# Fitting a nanobody to the helices and loops of VapC

This site on the bacterial ribonuclease VapC posed a mixed chemical problem. Its helices placed hydrophobic side chains beside an aspartate, while a neighboring loop presented a phenylalanine, a glutamate and an arginine. A binder had to cover the greasy surfaces without stranding charged groups away from water.

Target sequence: MAAIYLDSSAIVKLAVREPESDALRRYLRTRRPRVSSALARTEVMRALLHQGEPARKAGRRVLANLDLLRVDNRVLDLAGGLLPFELRTLDAIHLATAQRLGVDLGRLCTYDERMRDAAEALGLVVIAPC

Starting nanobody: EVQLVESGGRLVRTGGSLRLSCAASGFSDNFDKMGWFRQAPGKEREVVAAIFWDIDYTWHADFVKGRFTISRDNAKNTVYLQMNSLKPEDTAVYYCAALEVDGENSRDIKLYWGQGTQVTVSS

Backbone model:
Amino acid sequence: MAAIYLDSSAIVKLAVREPESDALRRYLRTRRPRVSSALARTEVMRALLHQGEPARKAGRRVLANLDLLRVDNRVLDLAGGLLPFELRTLDAIHLATAQRLGVDLGRLCTYDERMRDAAEALGLVVIAPC
Amino acid sequence: EVQLVESGGRLVRTGGSLRLSCAASGFSDNFDKMGWFRQAPGKEREVVAAIFWDIDYTWHADFVKGRFTISRDNAKNTVYLQMNSLKPEDTAVYYCAALEVDGENSRDIKLYWGQGTQVTVSS
């Protein structure tokens, strides 16, 4: 049972309508478990901060349906060593969290090109349904 | 625009200590992280240590853990690398690096490098 890891770019598309949202929802309809980092609570709600209460409510609903993994010292240590150096801190934490799933990780879903490139360099299978 | 200038590299004996400094000018509030790299002759540049700015977290490569410590002084816009228990294999040019992003969600990144400072550890 391979997990689908969603970064914040993917989660936002489930909360508000963007061009890829329908394809992403179709892709996820039959796929479980859906996992992300506890970091996503902050990132998603800040991304929706100025879009009004309906958007923020949708964001909270989407997050409640995900398994959110804790950001602990082991994740931070792993993230600290991820290459390339250009990988942003928050993206590195997402990748480290995904890597900690080990054999339970199926695919990583992101619409961020830098995240995709870093994940592929780590040997992860990356998707962006559209 | 950020500019980085390293200093403090010199010849030291095995077992010695040295502190490197990296002075940043044009410092931005948009830093994601700063770090130290090193490059020995004929080898690829490798990351030694980093400070993850917004979460105030320091990271050190395994080959320097317990010997090197990265730190910062925000009042002087300076990042340090304290190097203890130096070994001949620590001989390299040491470079300071900074990653600037336009906010946490921005896709605009810029990577800055200093000119390097030579550290030589003799037997």
């Amino acid at each position: 049972m391979a997990a689908i890891y969603l970064d914040s770019s993917a989660i936002v598309k489930l909360a508000v309508r963007e061009p890829e949202s329908d394809a992403l929802r179709r892709y996820l309809r039959t796929r479980r478990p859906r996992v992300s980092s506890a970091l996503a609570r902050t990132e998603v709600m800040r991304a929706l901060l100025h879009q009004g209460e309906p958007a923020r409510k949708a964001g909270r609903r989407v997050l409640a349906n995900l398994d959110l993994l804790r950001v602990d010292n082991r994740v931070l240590d792993l993230a600290g060593g991820l290459l390339p150096f250009e990988l942003r801190t928050l993206d590195a934490i997402h990748l480290a969290t995904a890597q900690r799933l080990g054999v339970d990780l199926g695919r990583l879903c992101t619409y961020d090109e830098r995240m995709r490139d870093a994940a592929e360099a780590l040997g992860l299978v990356v998707i962006a349904p559209c | 625009e950020v500019q980085l200038v390293e200093s403090g590299g010199r010849l030291v004996r095995t077992g010695g200590s040295l502190r490197l400094s990296c002075a940043a000018s044009g410092f931005s509030d948009n830093f994601d992280k700063m770090g130290w790299f090193r490059q020995a002759p004929g080898k690829e540049r490798e990351v030694v240590a980093a400070i993850f700015w917004d979460i105030d977290y320091t990271w050190h490569a395994d080959f320097v853990k317990g010997r090197f410590t990265i730190s910062r002084d925000n009042a002087k816009n300076t990042v340090y690398l304290q190097m203890n228990s130096l070994k001949p294999e620590d001989t390299a040019v040491y470079y300071c690096a900074a990653l600037e992003v336009d906010g946490e969600n921005s896709r605009d990144i810029k990577l800055y490098w200093g000119q390097g400072t030579q550290v030589t550890v003799s037997s």

All structures and outcomes here were computed, and none was checked by experiment. Residues are numbered sequentially along each chain, without an antibody numbering scheme.

At the start, the binder's CDR1 hydrogen-bonded to the target's F85 to T89 stretch, CDR2 lay against the helix carrying L76 and D77, and CDR3 reached target E86, R88 and R114. Each candidate added substitutions to the reference, the best binder so far, and they were carried forward only if it ranked higher.

## Candidate 1

N30->G + V101->E + D108->I left the ranking essentially unchanged. Binder V101 had rested against target R88, and glutamate found no lasting partner despite its complementary charge. Binder I109 shifted from target E86 to R88, perhaps compensating. The other two positions stayed peripheral.

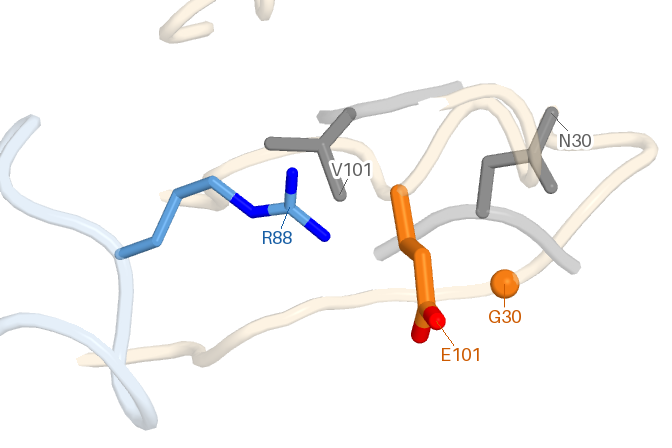
V101->E and N30->G with target R88, showing old side chains in gray, new ones in orange and target residues in blue. The close-ups each come from a single predicted structure, whose polar contacts are dashed; the text goes by what most predictions agree on, which may be fewer bonds.

## Candidate 2

The predicted effect of R107->G + I109->Y was negative. The backbone of binder R107 had hydrogen-bonded to target R114, while I109 lay against E86 and R114. The candidate could not be placed reliably, so added flexibility and bulk were only possible causes.

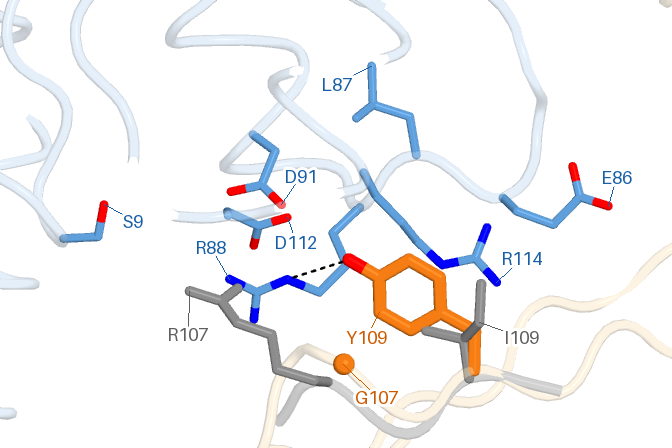
I109->Y and R107->G near target E86, R88, D112 and R114.

## Candidate 3

G35->I + S106->D ranked lower. Binder G35 had grazed target F85, and S106 had grazed R88. No dependable complex emerged, although a branched side chain replacing glycine may have crowded the F85 ring.

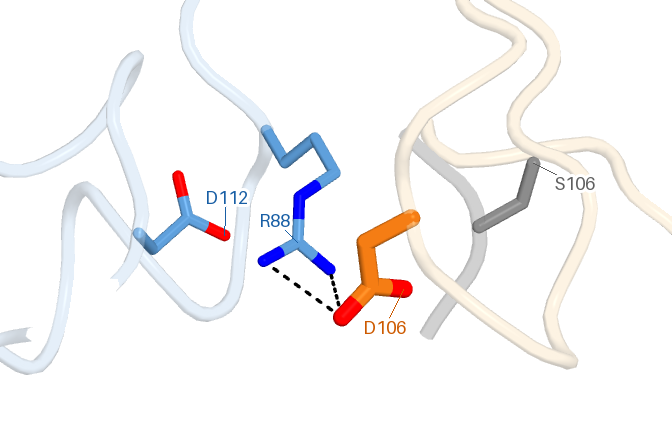
S106->D with target R88 and D112.

## Candidate 4

D32->S + W59->S + I109->L was computed to be unfavorable. Binder D32 had hydrogen-bonded to target T89, while W59 covered target G80 and G81 and bonded to the D77 backbone. Glycines leave a flat helix surface that suits a broad ring, which serine could hardly replace. The new arrangement was uncertain, however, and no substitution could be singled out.

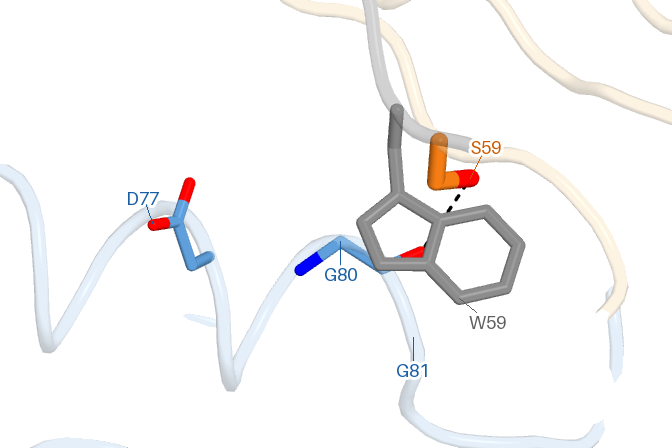
W59->S beside target D77, G80 and G81.

## Candidate 5

Y57->L + A97->R + L99->Y ranked below the reference. Leucine could not keep binder Y57's hydrogen bond to target D77. Binder A97 and L99 had sat by target F85 and E86, where larger residues may not have fitted, but no trustworthy geometry was available to show it.

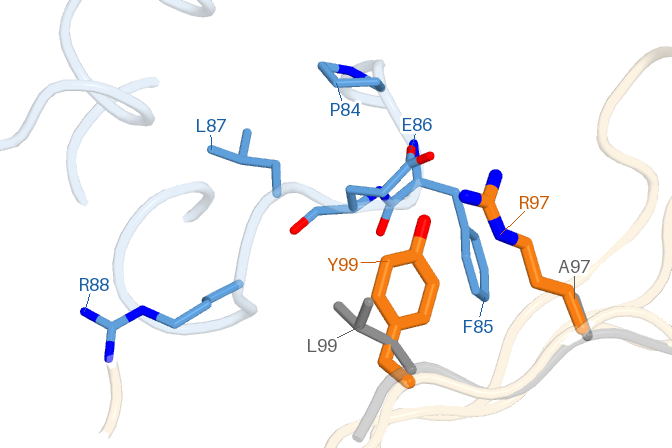
L99->Y and A97->R overlaid on the reference pose, near target F85 and E86.

## Candidate 6

For D32->W + I109->K, the predicted effect was negative. The binder's placement became uncertain. Tryptophan probably disrupted D32's hydrogen bonds to target T89, and lysine would have brought positive charge close to target R114.

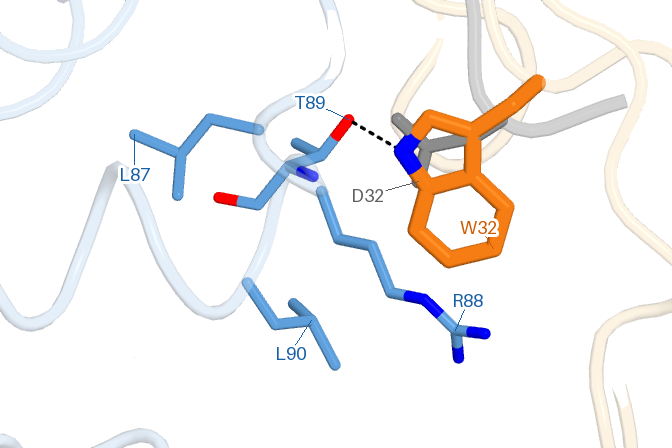
D32->W beside target R88, T89 and L90.

## Candidate 7

L99->V + G103->V + N105->S ranked about level with the reference. The smaller binder V99 still met target E86 and also touched F85, while positions 103 and 105 had no persistent contact before or after. These substitutions were not kept.

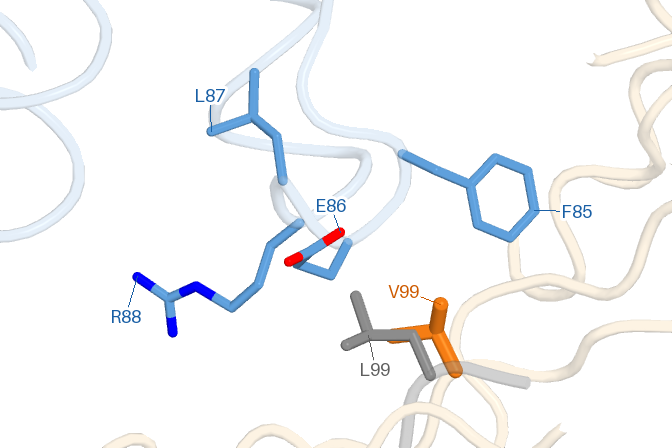
L99->V against target F85 and E86.

## Candidate 8

I55->V + T58->P ranked higher and became the reference. Binder I55 had brushed target L76, T89 and I93, whereas valine brushed only L76. Position 58 stayed off the interface, and binder I109 lost contact with target E86. The contacts did not explain the gain, though proline may have stiffened CDR2.

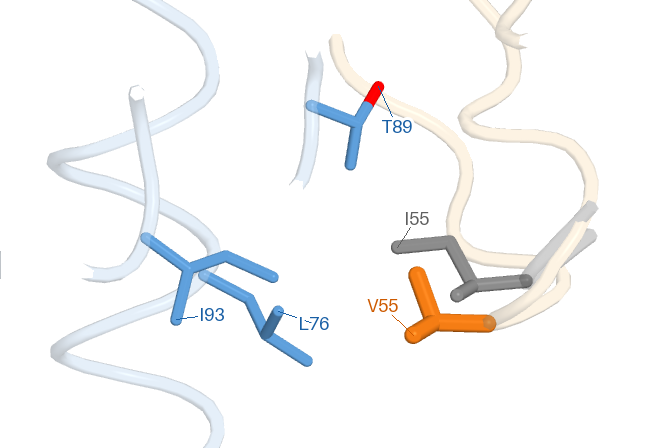
I55->V near target L76, T89 and I93.

## Candidate 9

G35->K + L99->F was computed to be strongly unfavorable. Binder G35 and L99 had bordered target F85 and E86, and their replacements yielded no reliable complex. Both added bulk, again suggesting limited room around this target loop.

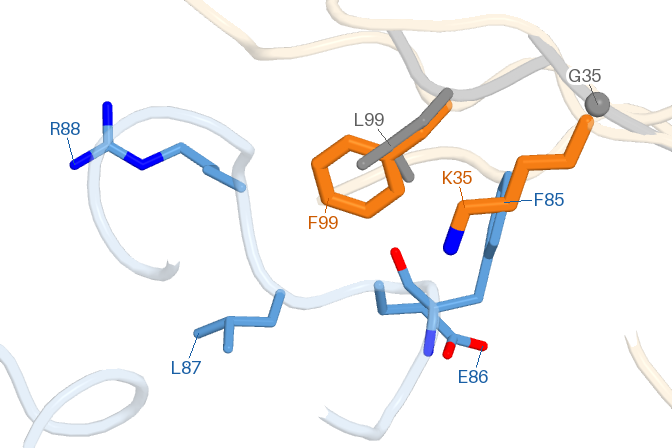
L99->F and G35->K overlaid on the reference pose, near target F85 and E86.

## Candidate 10

The predicted effect of F52->L + Y57->F + V101->L was positive, and all three were carried forward. Binder L52 kept contact with target G80 and T89 but lost A79, and L101 stayed against R88. Binder F57 still covered target N73, L76 and D77, without tyrosine's hydrogen bond.

Target D77 instead formed a salt bridge with binder K65. Binder A97 also met target F85, and the S106 backbone bonded to R88. The benefit may have come from these neighboring adjustments.

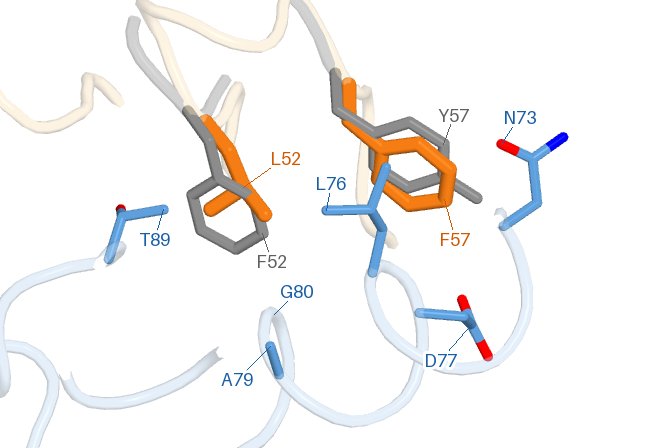
Y57->F and F52->L against target N73, L76, D77, G80 and T89.

## Candidate 11

D32->G + K33->H ranked far lower. Binder D32 had hydrogen-bonded to target T89, and K33 to the backbone of F85 and L87. Glycine has no side chain to offer and histidine lacks lysine's reach, which plausibly explained why no convincing complex formed.

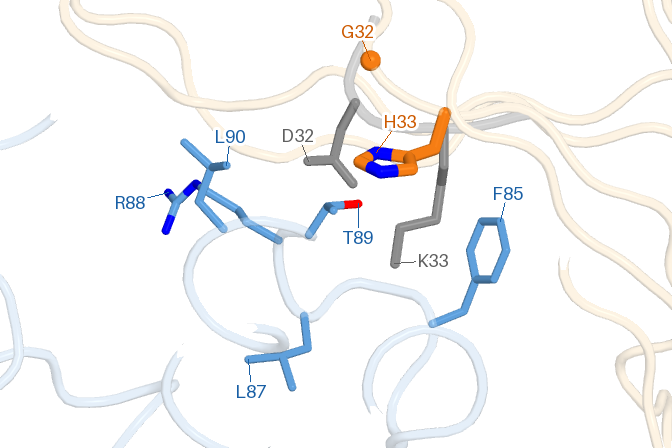
K33->H and D32->G overlaid on the reference pose, with target F85, L87 and T89.

## Candidate 12

D54->E + F57->Y + G103->P was computed to be neutral and was not kept. The restored tyrosine hydrogen-bonded to target D77 and the N73 backbone, but binder K65 lost its salt bridge to D77, possibly an even trade. Neither E54 nor P103 engaged the target steadily.

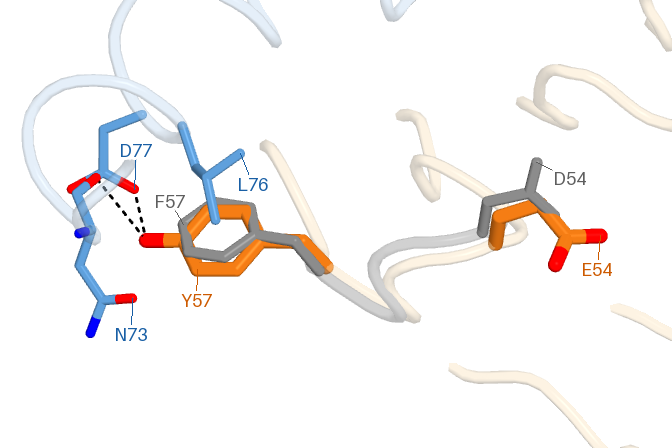
F57->Y and D54->E with target N73, L76 and D77.

## Candidate 13

With D54->L + G103->P, the design ranked higher and became the reference. Binder D54 had lacked a stable partner, whereas leucine reached the hydrophobic target L90. Binder S106 gained a hydrogen bond to target R88. That bond and P103 had also appeared in the neutral candidate 12, making leucine the likelier contributor.

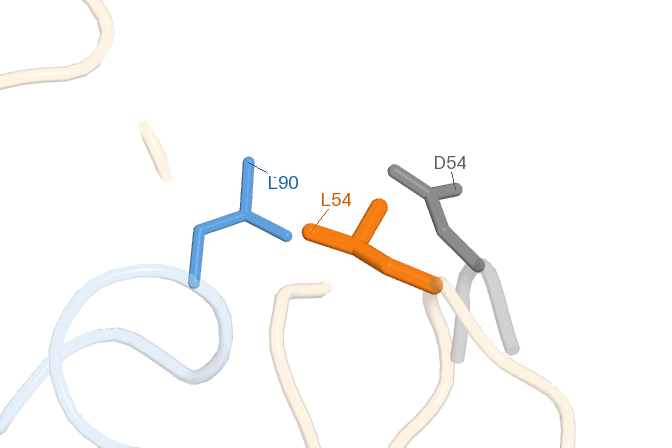
D54->L beside target L90.

## Candidate 14

L52->T + R107->Q + I109->Q had a large negative predicted effect. Binder R107 had formed a salt bridge with target D112, which neutral glutamine could not reproduce. The other substitutions put polar groups where hydrophobic ones had met target G80, T89, E86, R88 and R114. Without a reliable structure, the causes could not be separated.

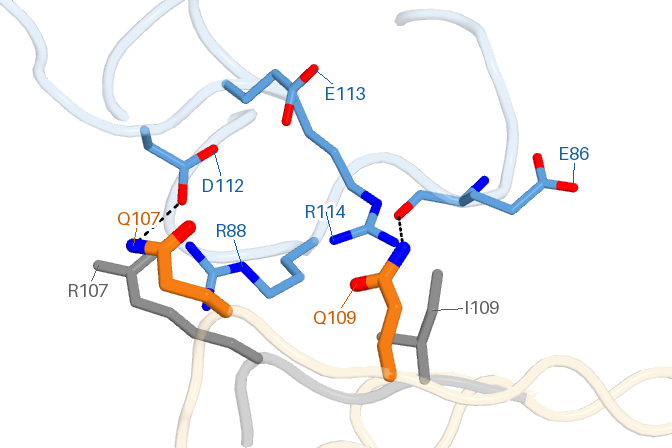
R107->Q and I109->Q near target E86, R88, D112 and R114.

## Candidate 15

V55->F + E100->V + I109->V was computed to be favorable and became the reference. Binder V55 had reached only target L76, but phenylalanine spanned L76, T89, L90 and I93, and binder L52 also settled against L76. Position 100 stayed out of contact, while V109 kept target R88 and released E86 and R114. Fuller coverage of the hydrophobic patch was a plausible explanation, though F55 was never tested alone.

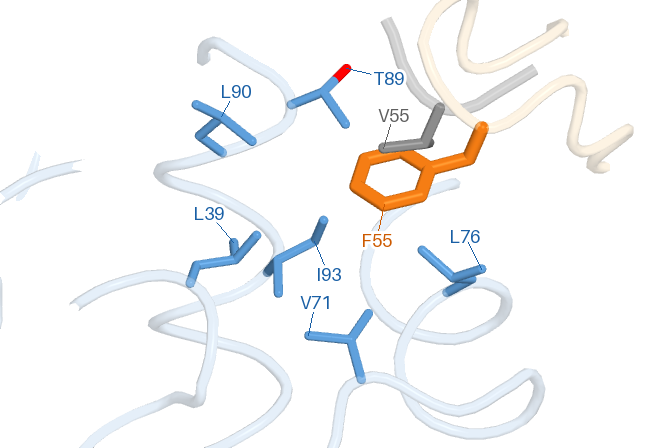
V55->F among target L76, T89, L90 and I93.

## Candidate 16

L54->V + F57->L ranked lower. Binder position 54 lost its by now faint contact with target L90, and L57 retained target L76 but not N73 or D77. The losses spread: binder L52 left L76, F55 left L90, and W59 lost its bond to the D77 backbone. The ring at 57 may have helped seat the whole loop.

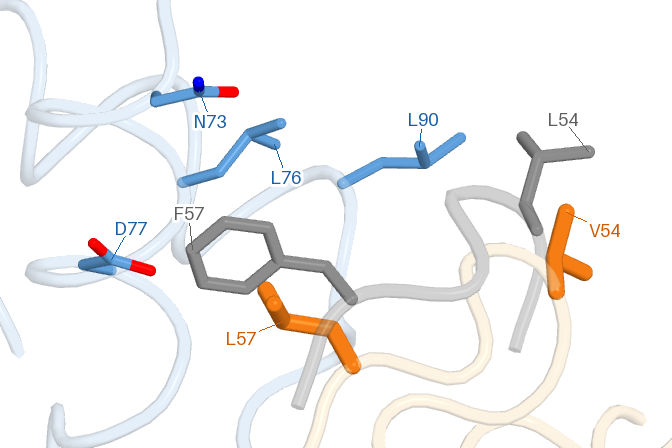
F57->L and L54->V with target N73, L76, D77 and L90.

## Candidate 17

The predicted effect of D32->S + V109->R was strongly negative. Serine was probably too short to preserve binder D32's bonds to target T89, and arginine put a like charge where valine had touched target R88. Both readings were tentative because the binder found no clear placement.

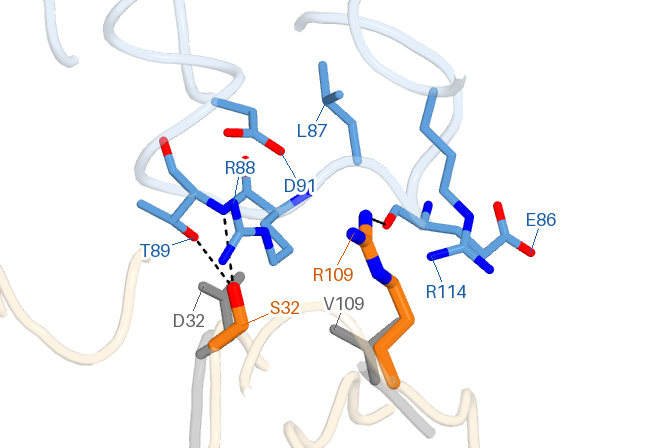
V109->R and D32->S near target R88, T89 and R114.

## Candidate 18

F57->L + A97->L + R107->K ranked far below the reference. Binder L57 came with the same CDR2 losses as in candidate 16, while L97 pressed against target F85, which alanine had only skimmed. Binder K107 preserved the links to target D112 and R114 but lay close to the positive R88. Crowding or repulsion may have deepened the drop.

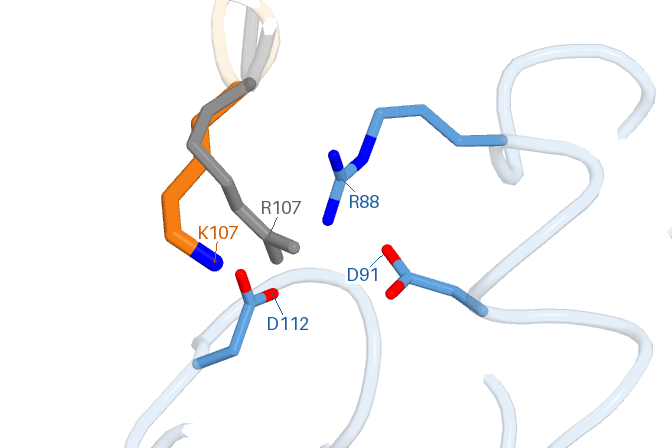
R107->K near target R88, D91 and D112.

## What this target wants from a binder

Candidate 15 was the best design overall and ranked far above the start. It carried F52->L + D54->L + I55->F + Y57->F + T58->P + E100->V + V101->L + G103->P + I109->V, and its interface was predicted with confidence.

Final sequence: EVQLVESGGRLVRTGGSLRLSCAASGFSDNFDKMGWFRQAPGKEREVVAAILWLFDFPWHADFVKGRFTISRDNAKNTVYLQMNSLKPEDTAVYYCAALVLDPENSRDVKLYWGQGTQVTVSS

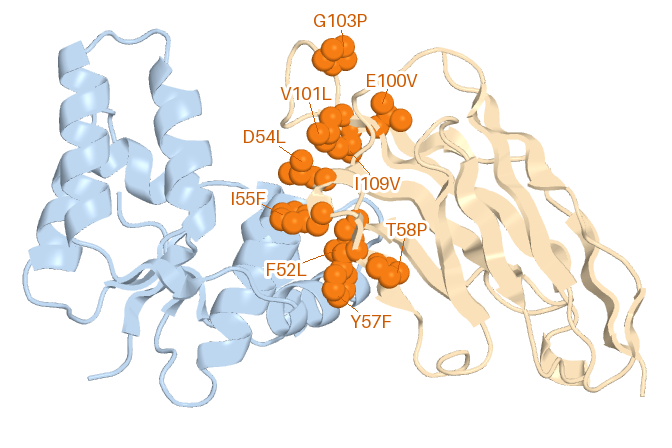
The final complex, with the target in pale blue, the binder in pale orange and side chains that differ from the start as orange spheres.

The predictions favored a hydrophobic CDR2 over the target helices: leucines at binder positions 52 and 54, phenylalanine at 55 across target L76, L90 and I93, an aromatic ring at 57, and tryptophan at 59 over the target's glycines. They also favored keeping the binder's polar anchors, with D32 on target T89, K33 on the loop backbone, K65 on D77 and R107 on D112. Aliphatic side chains at binder 99, 101, 109 and 111, together with framework F37 and V47, suited the target's F85 to R88 loop.

Candidates ranked lower when they replaced binder D32 or R107, put leucine at 57, added bulk at 35, 97 or 99, or made 109 polar or positively charged. Those substitutions always came with others, so they marked patterns to avoid rather than isolated causes.